The surface this binder covered was a row of β-strands and their adjoining loops on a leucine-rich repeat domain-containing protein from Bacteroidota. Charged side chains crowded one end, while the other, near the C-terminus, offered more nonpolar ground.

Target sequence: MPRNKKYWKRRFGAAETTAYYHHFDLRPIPDLDDEGLAYLLTNVKGVNMLDLNETEITNTSIALLTKLEYVNELRLKGCTEIDNDCIADLNKITSLQFLHVKNTGITIDGILQLTALTKLTTILFSNDDNKDVKEKMLLLKAMLPNCSFAINSIPYIFEEEY

Starting minibinder, 90 residues: QKDFFYEVIILLIEIFDFQTSDDFDDMFEGFKESDGDPEKPIKYLIHIIKFLLKAVERNPDKKGSKEVEQILKFLLKELEDEKKKKKKKQ

In silico complex, binder last:
């Protein structure tokens, strides 16, 4: 059965009236999709910590998030329908301080394009098949000198720290 | 002594109720599976503390943030001193 607005309205009732969340934790809804997120965000204006780990949202949902006044921390771990096609929209969410995209289709090449996200201080991501990781990480450090990085859950330690 | 720092960090994550628990649980699994370099656990703990400090700095108004920040800065200094001691022995 399609999970349209009618489905989500039936499941969760009337739309929430809360405009601003400190932590909007949607991990309890693993079947949450783009329509469900749009429904739950109906009256939301800003979110400090948005947790969407392991949900069924796609790149379309990232475009939706650009309409919020802010998102300061965004967690998309395991959202396998998210990939580099959302990078242009992610780059519009200039309030972002924290981004967790491990186990998505977002790669280091996509992260290198996030040139407007100058407030980022922490990025957790996956990189399984990129041979030029050291060179690309140096580019990321130049772009975001105060940002901490973890690749596949391992803190990336720059060579001068060894 | 690394086990001491590890246990204190785990306790801080639990007591302070870091909303980043999914972020750090995976890191601790990666920590256990590091490449066997005996100096690497100290370097990893230093970087884990840096991640935690940034989380505290993003949430300055949370109850206990100032106290947790002070503890993390203390642990960071102790680990950096331990790293220097280990290098001197080499």
């Amino acid at each position: 059965m399609p999970r349209n607005k009618k489905y989500w309205k039936r499941r969760f009732g009337a739309a929430e009236t809360t405009a601003y969340y400190h932590h909007f934790d949607l991990r309890p809804i693993p079947d949450l999709d783009d329509e469900g997120l749009a429904y739950l965000l109906t009256n939301v204006k800003g979110v400090n910590m948005l947790d969407l780990n392991e949900t069924e949202i796609t790149n379309t949902s990232i475009a939706l998030l650009t309409k919020l006044e802010y998102v300061n921390e965004l967690r998309l771990k395991g959202c396998t329908e998210i990939d580099n096609d959302c990078i242009a929209d992610l780059n519009k969410i200039t309030s972002l301080q924290f981004l967790h995209v491990k186990n998505t289709g977002i790669t280091i090449d996509g992260i290198l394009q996030l040139t407007a996200l100058t407030k980022l201080t922490t990025i957790l991501f996956s990189n399984d098949d990129n041979k030029d990781v050291k060179e690309k990480m140096l580019l990321l450090k130049a772009m975001l000198p105060n940002c901490s990085f973890a690749i596949n859950s391992i803190p990336y330690i720059f060579e001068e720290e060894y | 002594q690394k086990d001491f720092f590890y246990e204190v960090i785990i306790l801080l994550i639990e007591i302070f109720d870091f909303q980043t628990s999914d972020d750090f649980d995976d890191m601790f699994e990666g920590f256990k599976e590091s490449d066997g370099d005996p100096e690497k656990p100290i370097k990893y703990l230093i970087h884990i503390i840096k991640f935690l400090l940034k989380a505290v700095e993003r949430n300055p108004d949370k109850k206990g943030s100032k106290e947790v920040e002070q503890i993390l800065k203390f642990l960071l200094k102790e680990l950096e001193d331990e790293k220097k001691k280990k290098k001197k022995k080499q």

All structures and outcomes here came from computational prediction, so real binding may differ.

The first design put phenylalanine in place of the binder's Arg58 and was predicted to weaken binding greatly. From helix 3, the arginine had formed a salt bridge with target Glu73, hydrogen-bonded to Thr122 and rested against Gln97 and Phe98. Phenylalanine cannot supply those polar bonds, a plausible cause, though its modelled placement was too uncertain to interpret.

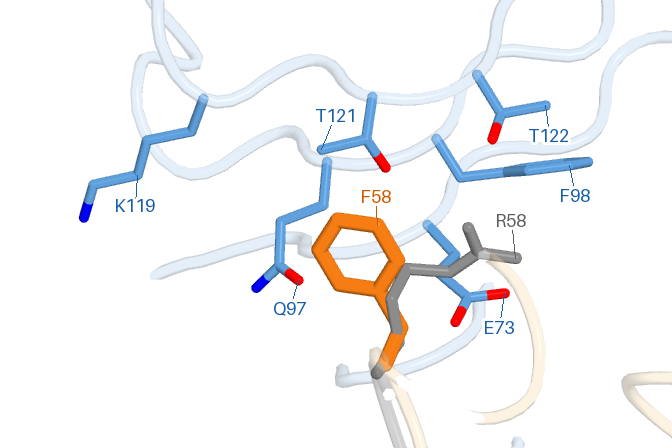
Phenylalanine (orange) in place of Arg58 (gray), overlaid on the earlier pose, with target residues including Glu73, Phe98 and Thr122 in blue. Only one of the repeated predictions is pictured each time, with dashes for its possible hydrogen bonds; the discussion ignores those that don't recur across predictions.

With glutamine in place of Lys43 and histidine in place of Asn59, predicted affinity was higher. Position 43, in helix 3, moved from target Tyr162 to Ile157 and Glu161. The loop asparagine had only grazed the target, whereas histidine lay against Met49 and hydrogen-bonded to Glu73. Either edit could have helped, and both were carried forward.

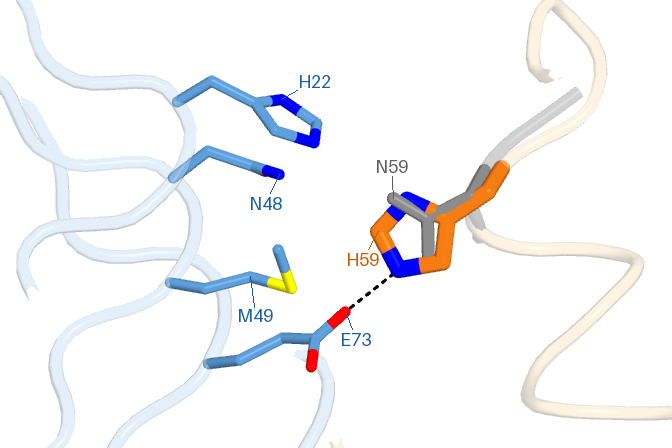
Histidine in place of Asn59, beside target Met49 and Glu73.

Tryptophan in place of His47 left predicted affinity about the same. This helix 3 histidine had touched target Pro155 and Ile157 and hydrogen-bonded to Glu161. The larger ring gave up that bond but also reached Ser148, Phe149 and Ala150, perhaps an even trade. Histidine stayed.

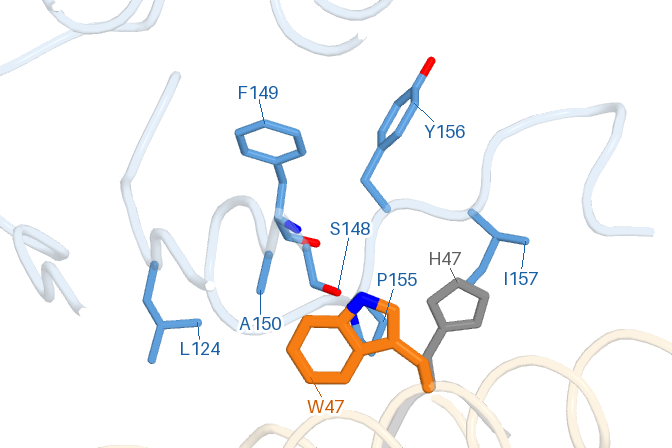
Tryptophan in place of His47, with target Ser148, Phe149, Ala150, Pro155 and Ile157.

Leucine in place of Asp23 and lysine in place of Met27, both in helix 2, brought a predicted loss. Aspartate had paired with target Arg75 and bonded to His100, while methionine had leaned on Leu124 and Pro155. Neither replacement held a lasting contact, and the binder shifted. The pair probably mismatched both a charged patch and a greasy one.

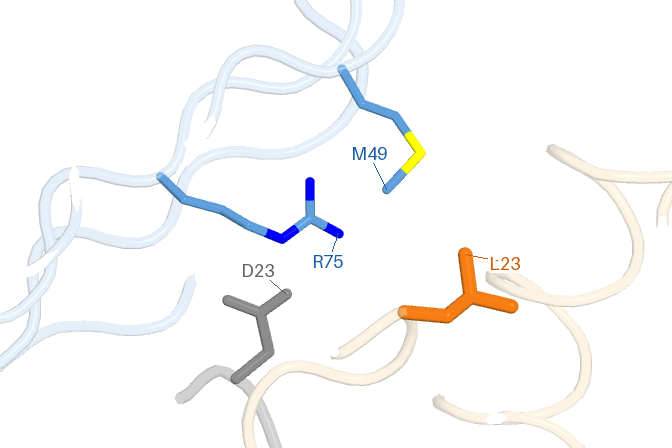
Leucine in place of Asp23, near target Met49 and Arg75, with the old binder overlaid on the new pose.

Serine in place of Gln19 and tyrosine in place of Lys83 made little difference to the modelled interaction. Loop position 19 remained peripheral. In helix 4, lysine's hydrogen bond to the backbone of target Glu161 gave way to ring contact with Tyr162. Neither edit was kept.

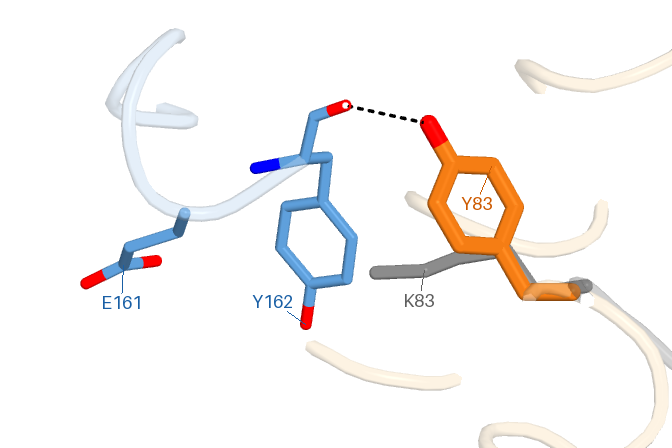
Tyrosine in place of Lys83, beside target Glu161 and Tyr162.

Phenylalanine in place of His47 was predicted to diminish binding. The new ring lost the bond to target Glu161 and reached Ser148 and Phe149, while the binder's Phe51 lost touch with both. Tryptophan had shed the same bond without penalty, so phenylalanine may have displaced its neighbour while offering less in return.

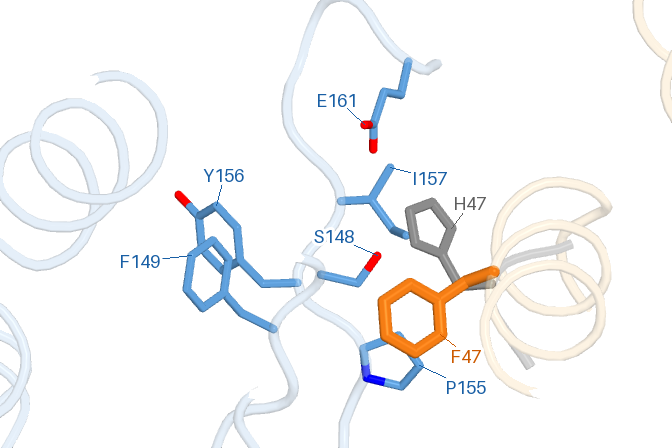
Phenylalanine in place of His47, with target Ser148, Phe149, Pro155 and Glu161.

With histidine in place of Lys50 and phenylalanine in place of Lys83, predicted affinity was essentially unchanged. Position 50, in helix 3, only skimmed the target either way. Phenylalanine, like tyrosine before it, exchanged the target's Glu161 backbone for Tyr162. The best design so far stood.

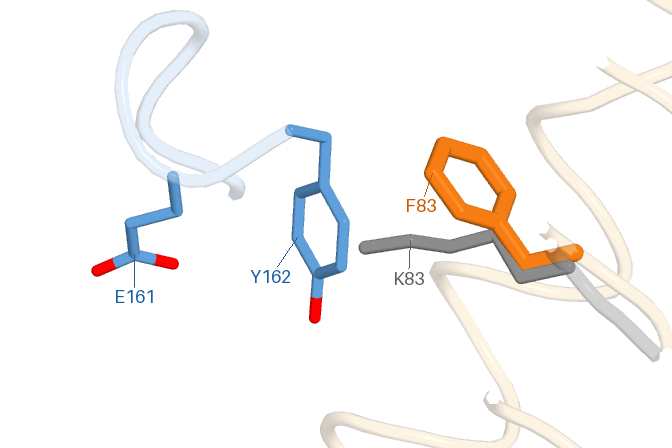
Phenylalanine in place of Lys83, beside target Glu161 and Tyr162.

Glycine in place of Gln1 and asparagine in place of Gln19 produced a predicted gain. Neither new loop residue held a steady contact, and Gln19 had merely brushed target His23, so the contacts did not explain the result. Both edits joined the best design so far.

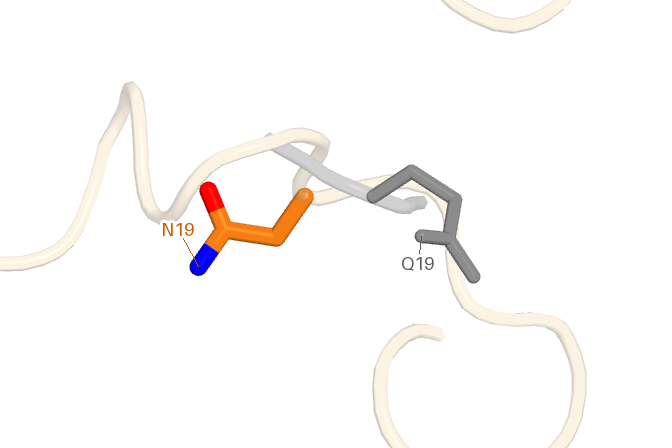
Asparagine in place of Gln19, with the old binder overlaid on the new pose and no target residue close enough to draw.

With arginine in place of Gln43 and glutamate in place of Tyr44, the modelled interaction got weaker. Arginine touched target Ile157 and Tyr162 but lacked glutamine's hydrogen bond to Glu161. Glutamate lost tyrosine's hold on Ile154 and Pro155, a nonpolar patch likely to suit a ring better than a charge.

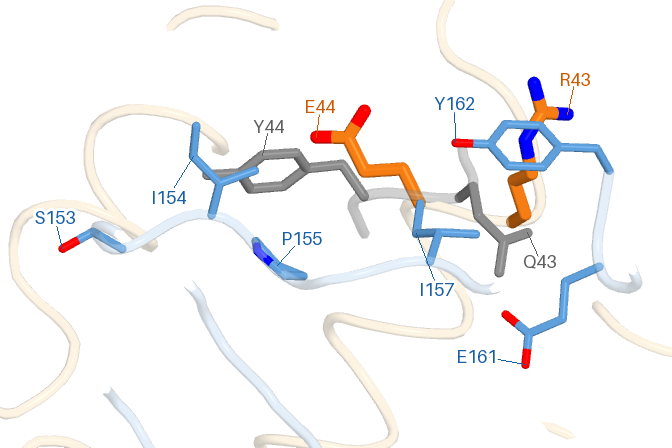
Arginine in place of Gln43 and glutamate in place of Tyr44, with target Ile154, Pro155, Ile157, Glu161 and Tyr162.

Lysine in place of Gln43, restoring the starting residue, was predicted to weaken binding. It returned to target Tyr162, abandoning Ile157 and the bond to Glu161, and the binder's Lys50 lost a salt bridge to Glu161 too. This lone edit suggested that glutamine mattered in its own right.

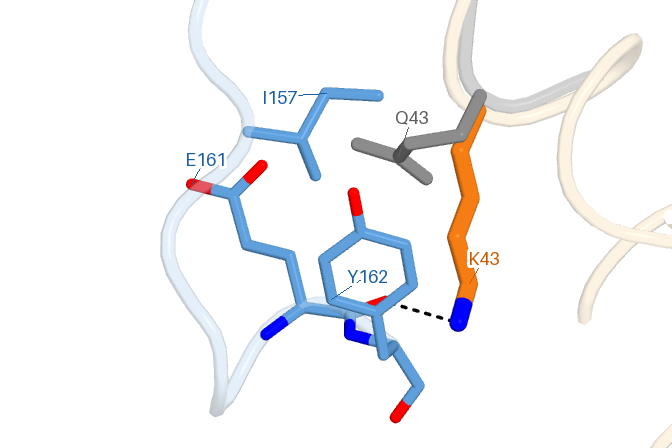
Lysine in place of Gln43, near target Ile157, Glu161 and Tyr162.

Phenylalanine in place of Met27 and glutamate in place of Phe51 lowered predicted affinity. Position 27 moved from target Pro155 to Leu124 and Ala150. In helix 3, Phe51 had spanned target Thr122, Ser148, Phe149, Ala150 and Pro155, whereas glutamate hydrogen-bonded to Thr122 and Ser148. Those bonds may not have repaid the lost nonpolar cover, though neither edit was tested alone.

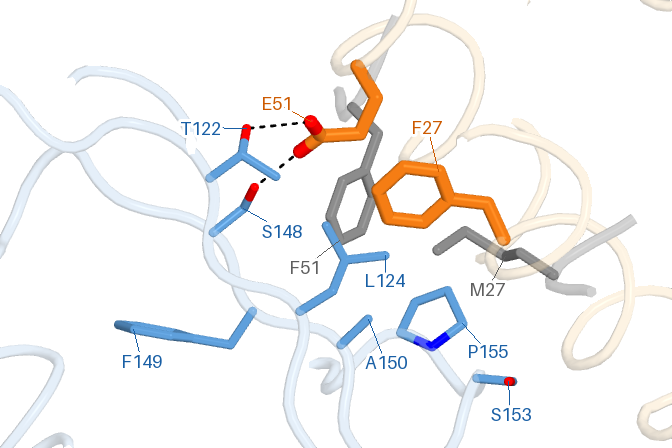
Glutamate in place of Phe51 and phenylalanine in place of Met27, with target Thr122, Leu124, Ser148 and Ala150.

Arginine in place of Tyr44 and aspartate in place of His47 gave a large predicted loss. Arginine scarcely reached target Ile154 and Pro155, where tyrosine had rested. Aspartate kept Pro155 but lost Ile157 and Glu161. Charges probably suited this greasy stretch poorly, and Glu161 may have repelled the aspartate.

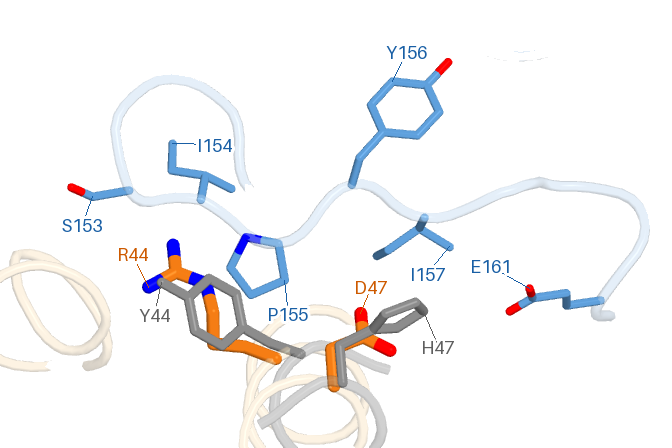
Aspartate in place of His47 and arginine in place of Tyr44, with target Ile154, Pro155, Ile157 and Glu161.

Tyrosine in place of Thr20 was predicted to boost binding. The loop threonine had touched only target Arg75. Tyrosine spread across His23, Arg27, Met49 and Arg75 and hydrogen-bonded to His23 and Asp51, so a broad ring with a polar tip seemed to suit this mixed surface. Nearby, the binder's Ser21 gained bonds to target Arg27 and Asn53, and its Asp22 paired with target Lys77. This became the best design so far.

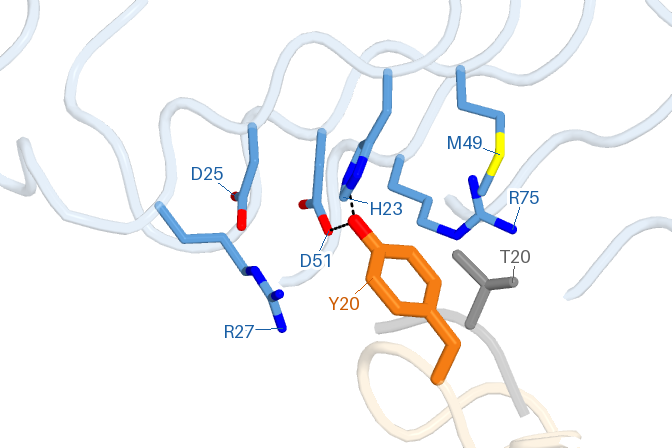
Tyrosine in place of Thr20, among target His23, Arg27, Met49, Asp51 and Arg75.

With glutamate in place of both Asp23 and Asp26, predicted affinity was lower. The longer acids preserved the salt bridges, from position 23 to target Arg75 and from 26 to Lys77 and Lys102. However, the binder's Tyr20 lost target His23 and Arg27, hinting that the extra length disturbed the neighbouring loop.

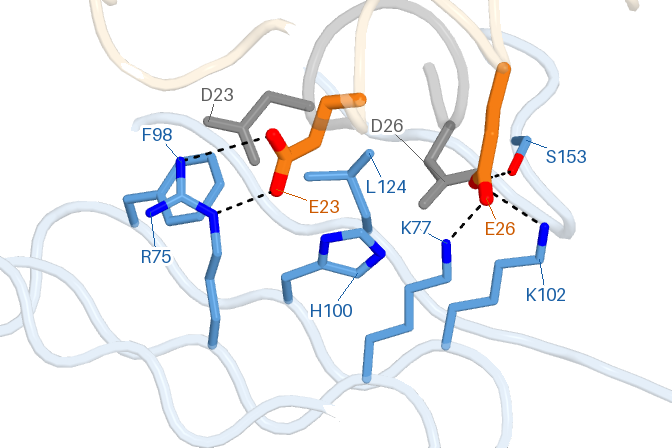
Glutamate in place of Asp23 and Asp26, with target Arg75, Lys77, His100 and Lys102.

Alanine in place of Asn19 and tryptophan in place of His47 were predicted to diminish binding sharply. Position 19 had no steady contact before or after. Tryptophan extended histidine's contact with target Ile157 across the patch it had covered earlier, but the binder's Tyr20 came away from target His23 and Arg27. An edit tolerated before may have conflicted with the new tyrosine, or alanine may have altered the loop.

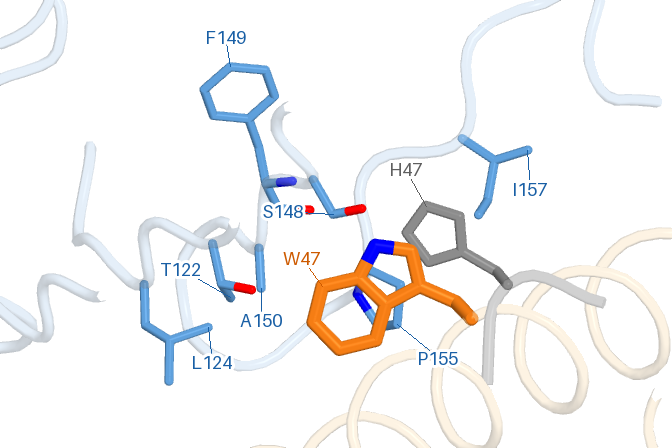
Tryptophan in place of His47, near target Ser148, Phe149, Ala150, Pro155 and Ile157.

With valine in place of Phe31 and lysine in place of Arg58, the modelled interaction got much weaker. Lysine kept the charge but lost arginine's salt bridge to target Glu73 and its close fit against Phe98. The binder's Tyr20 again lost contacts. Loop position 31 had no lasting target contact in either form, though shrinking it could have affected the binder's own fold.

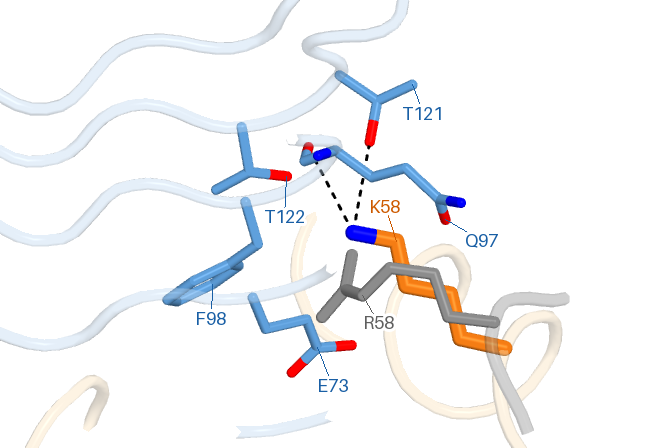
Lysine in place of Arg58, with target Glu73, Gln97, Phe98 and Thr121.

Glutamate in place of Asp22 caused a large predicted loss. The loop aspartate's salt bridge to target Lys77 faded to a glancing contact, and the binder's Tyr20 lost target Arg27 and its bond to Asp51. A single extra methylene apparently unsettled the loop.

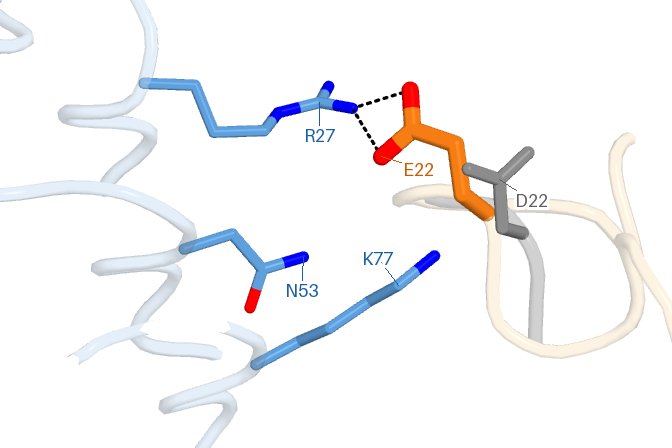
Glutamate in place of Asp22, near target Arg27, Asn53 and Lys77.

The best design overall carried glycine in place of Gln1, asparagine in place of Gln19, tyrosine in place of Thr20, glutamine in place of Lys43 and histidine in place of Asn59. Its predicted affinity was far higher than the starting design's, and its interface was modelled with confidence.

Final sequence: GKDFFYEVIILLIEIFDFNYSDDFDDMFEGFKESDGDPEKPIQYLIHIIKFLLKAVERHPDKKGSKEVEQILKFLLKELEDEKKKKKKKQ

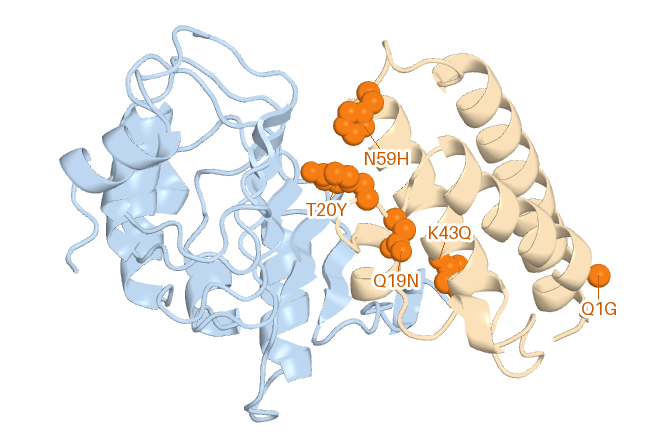
The whole final complex, with the target pale blue, the binder pale orange and side chains that differ from the start as orange spheres.

At the target's charged end, the predictions favored tyrosine at binder position 20 and short acids at 22, 23 and 26, facing target Arg75, Lys77 and Lys102. They also favored arginine at 58 beside target Glu73, accompanied by histidine at 59, whose contribution was never isolated. Toward the target's C-terminus, they preferred uncharged binder residues: methionine at 27, glutamine at 43, tyrosine at 44, histidine at 47 and phenylalanine at 51, although the evidence for 27, 44 and 51 came from paired edits. They argued against lengthening the aspartates, replacing the binder's Arg58, putting charges on the nonpolar patch around target Pro155, or adding contacts at the expense of those made by the binder's Tyr20.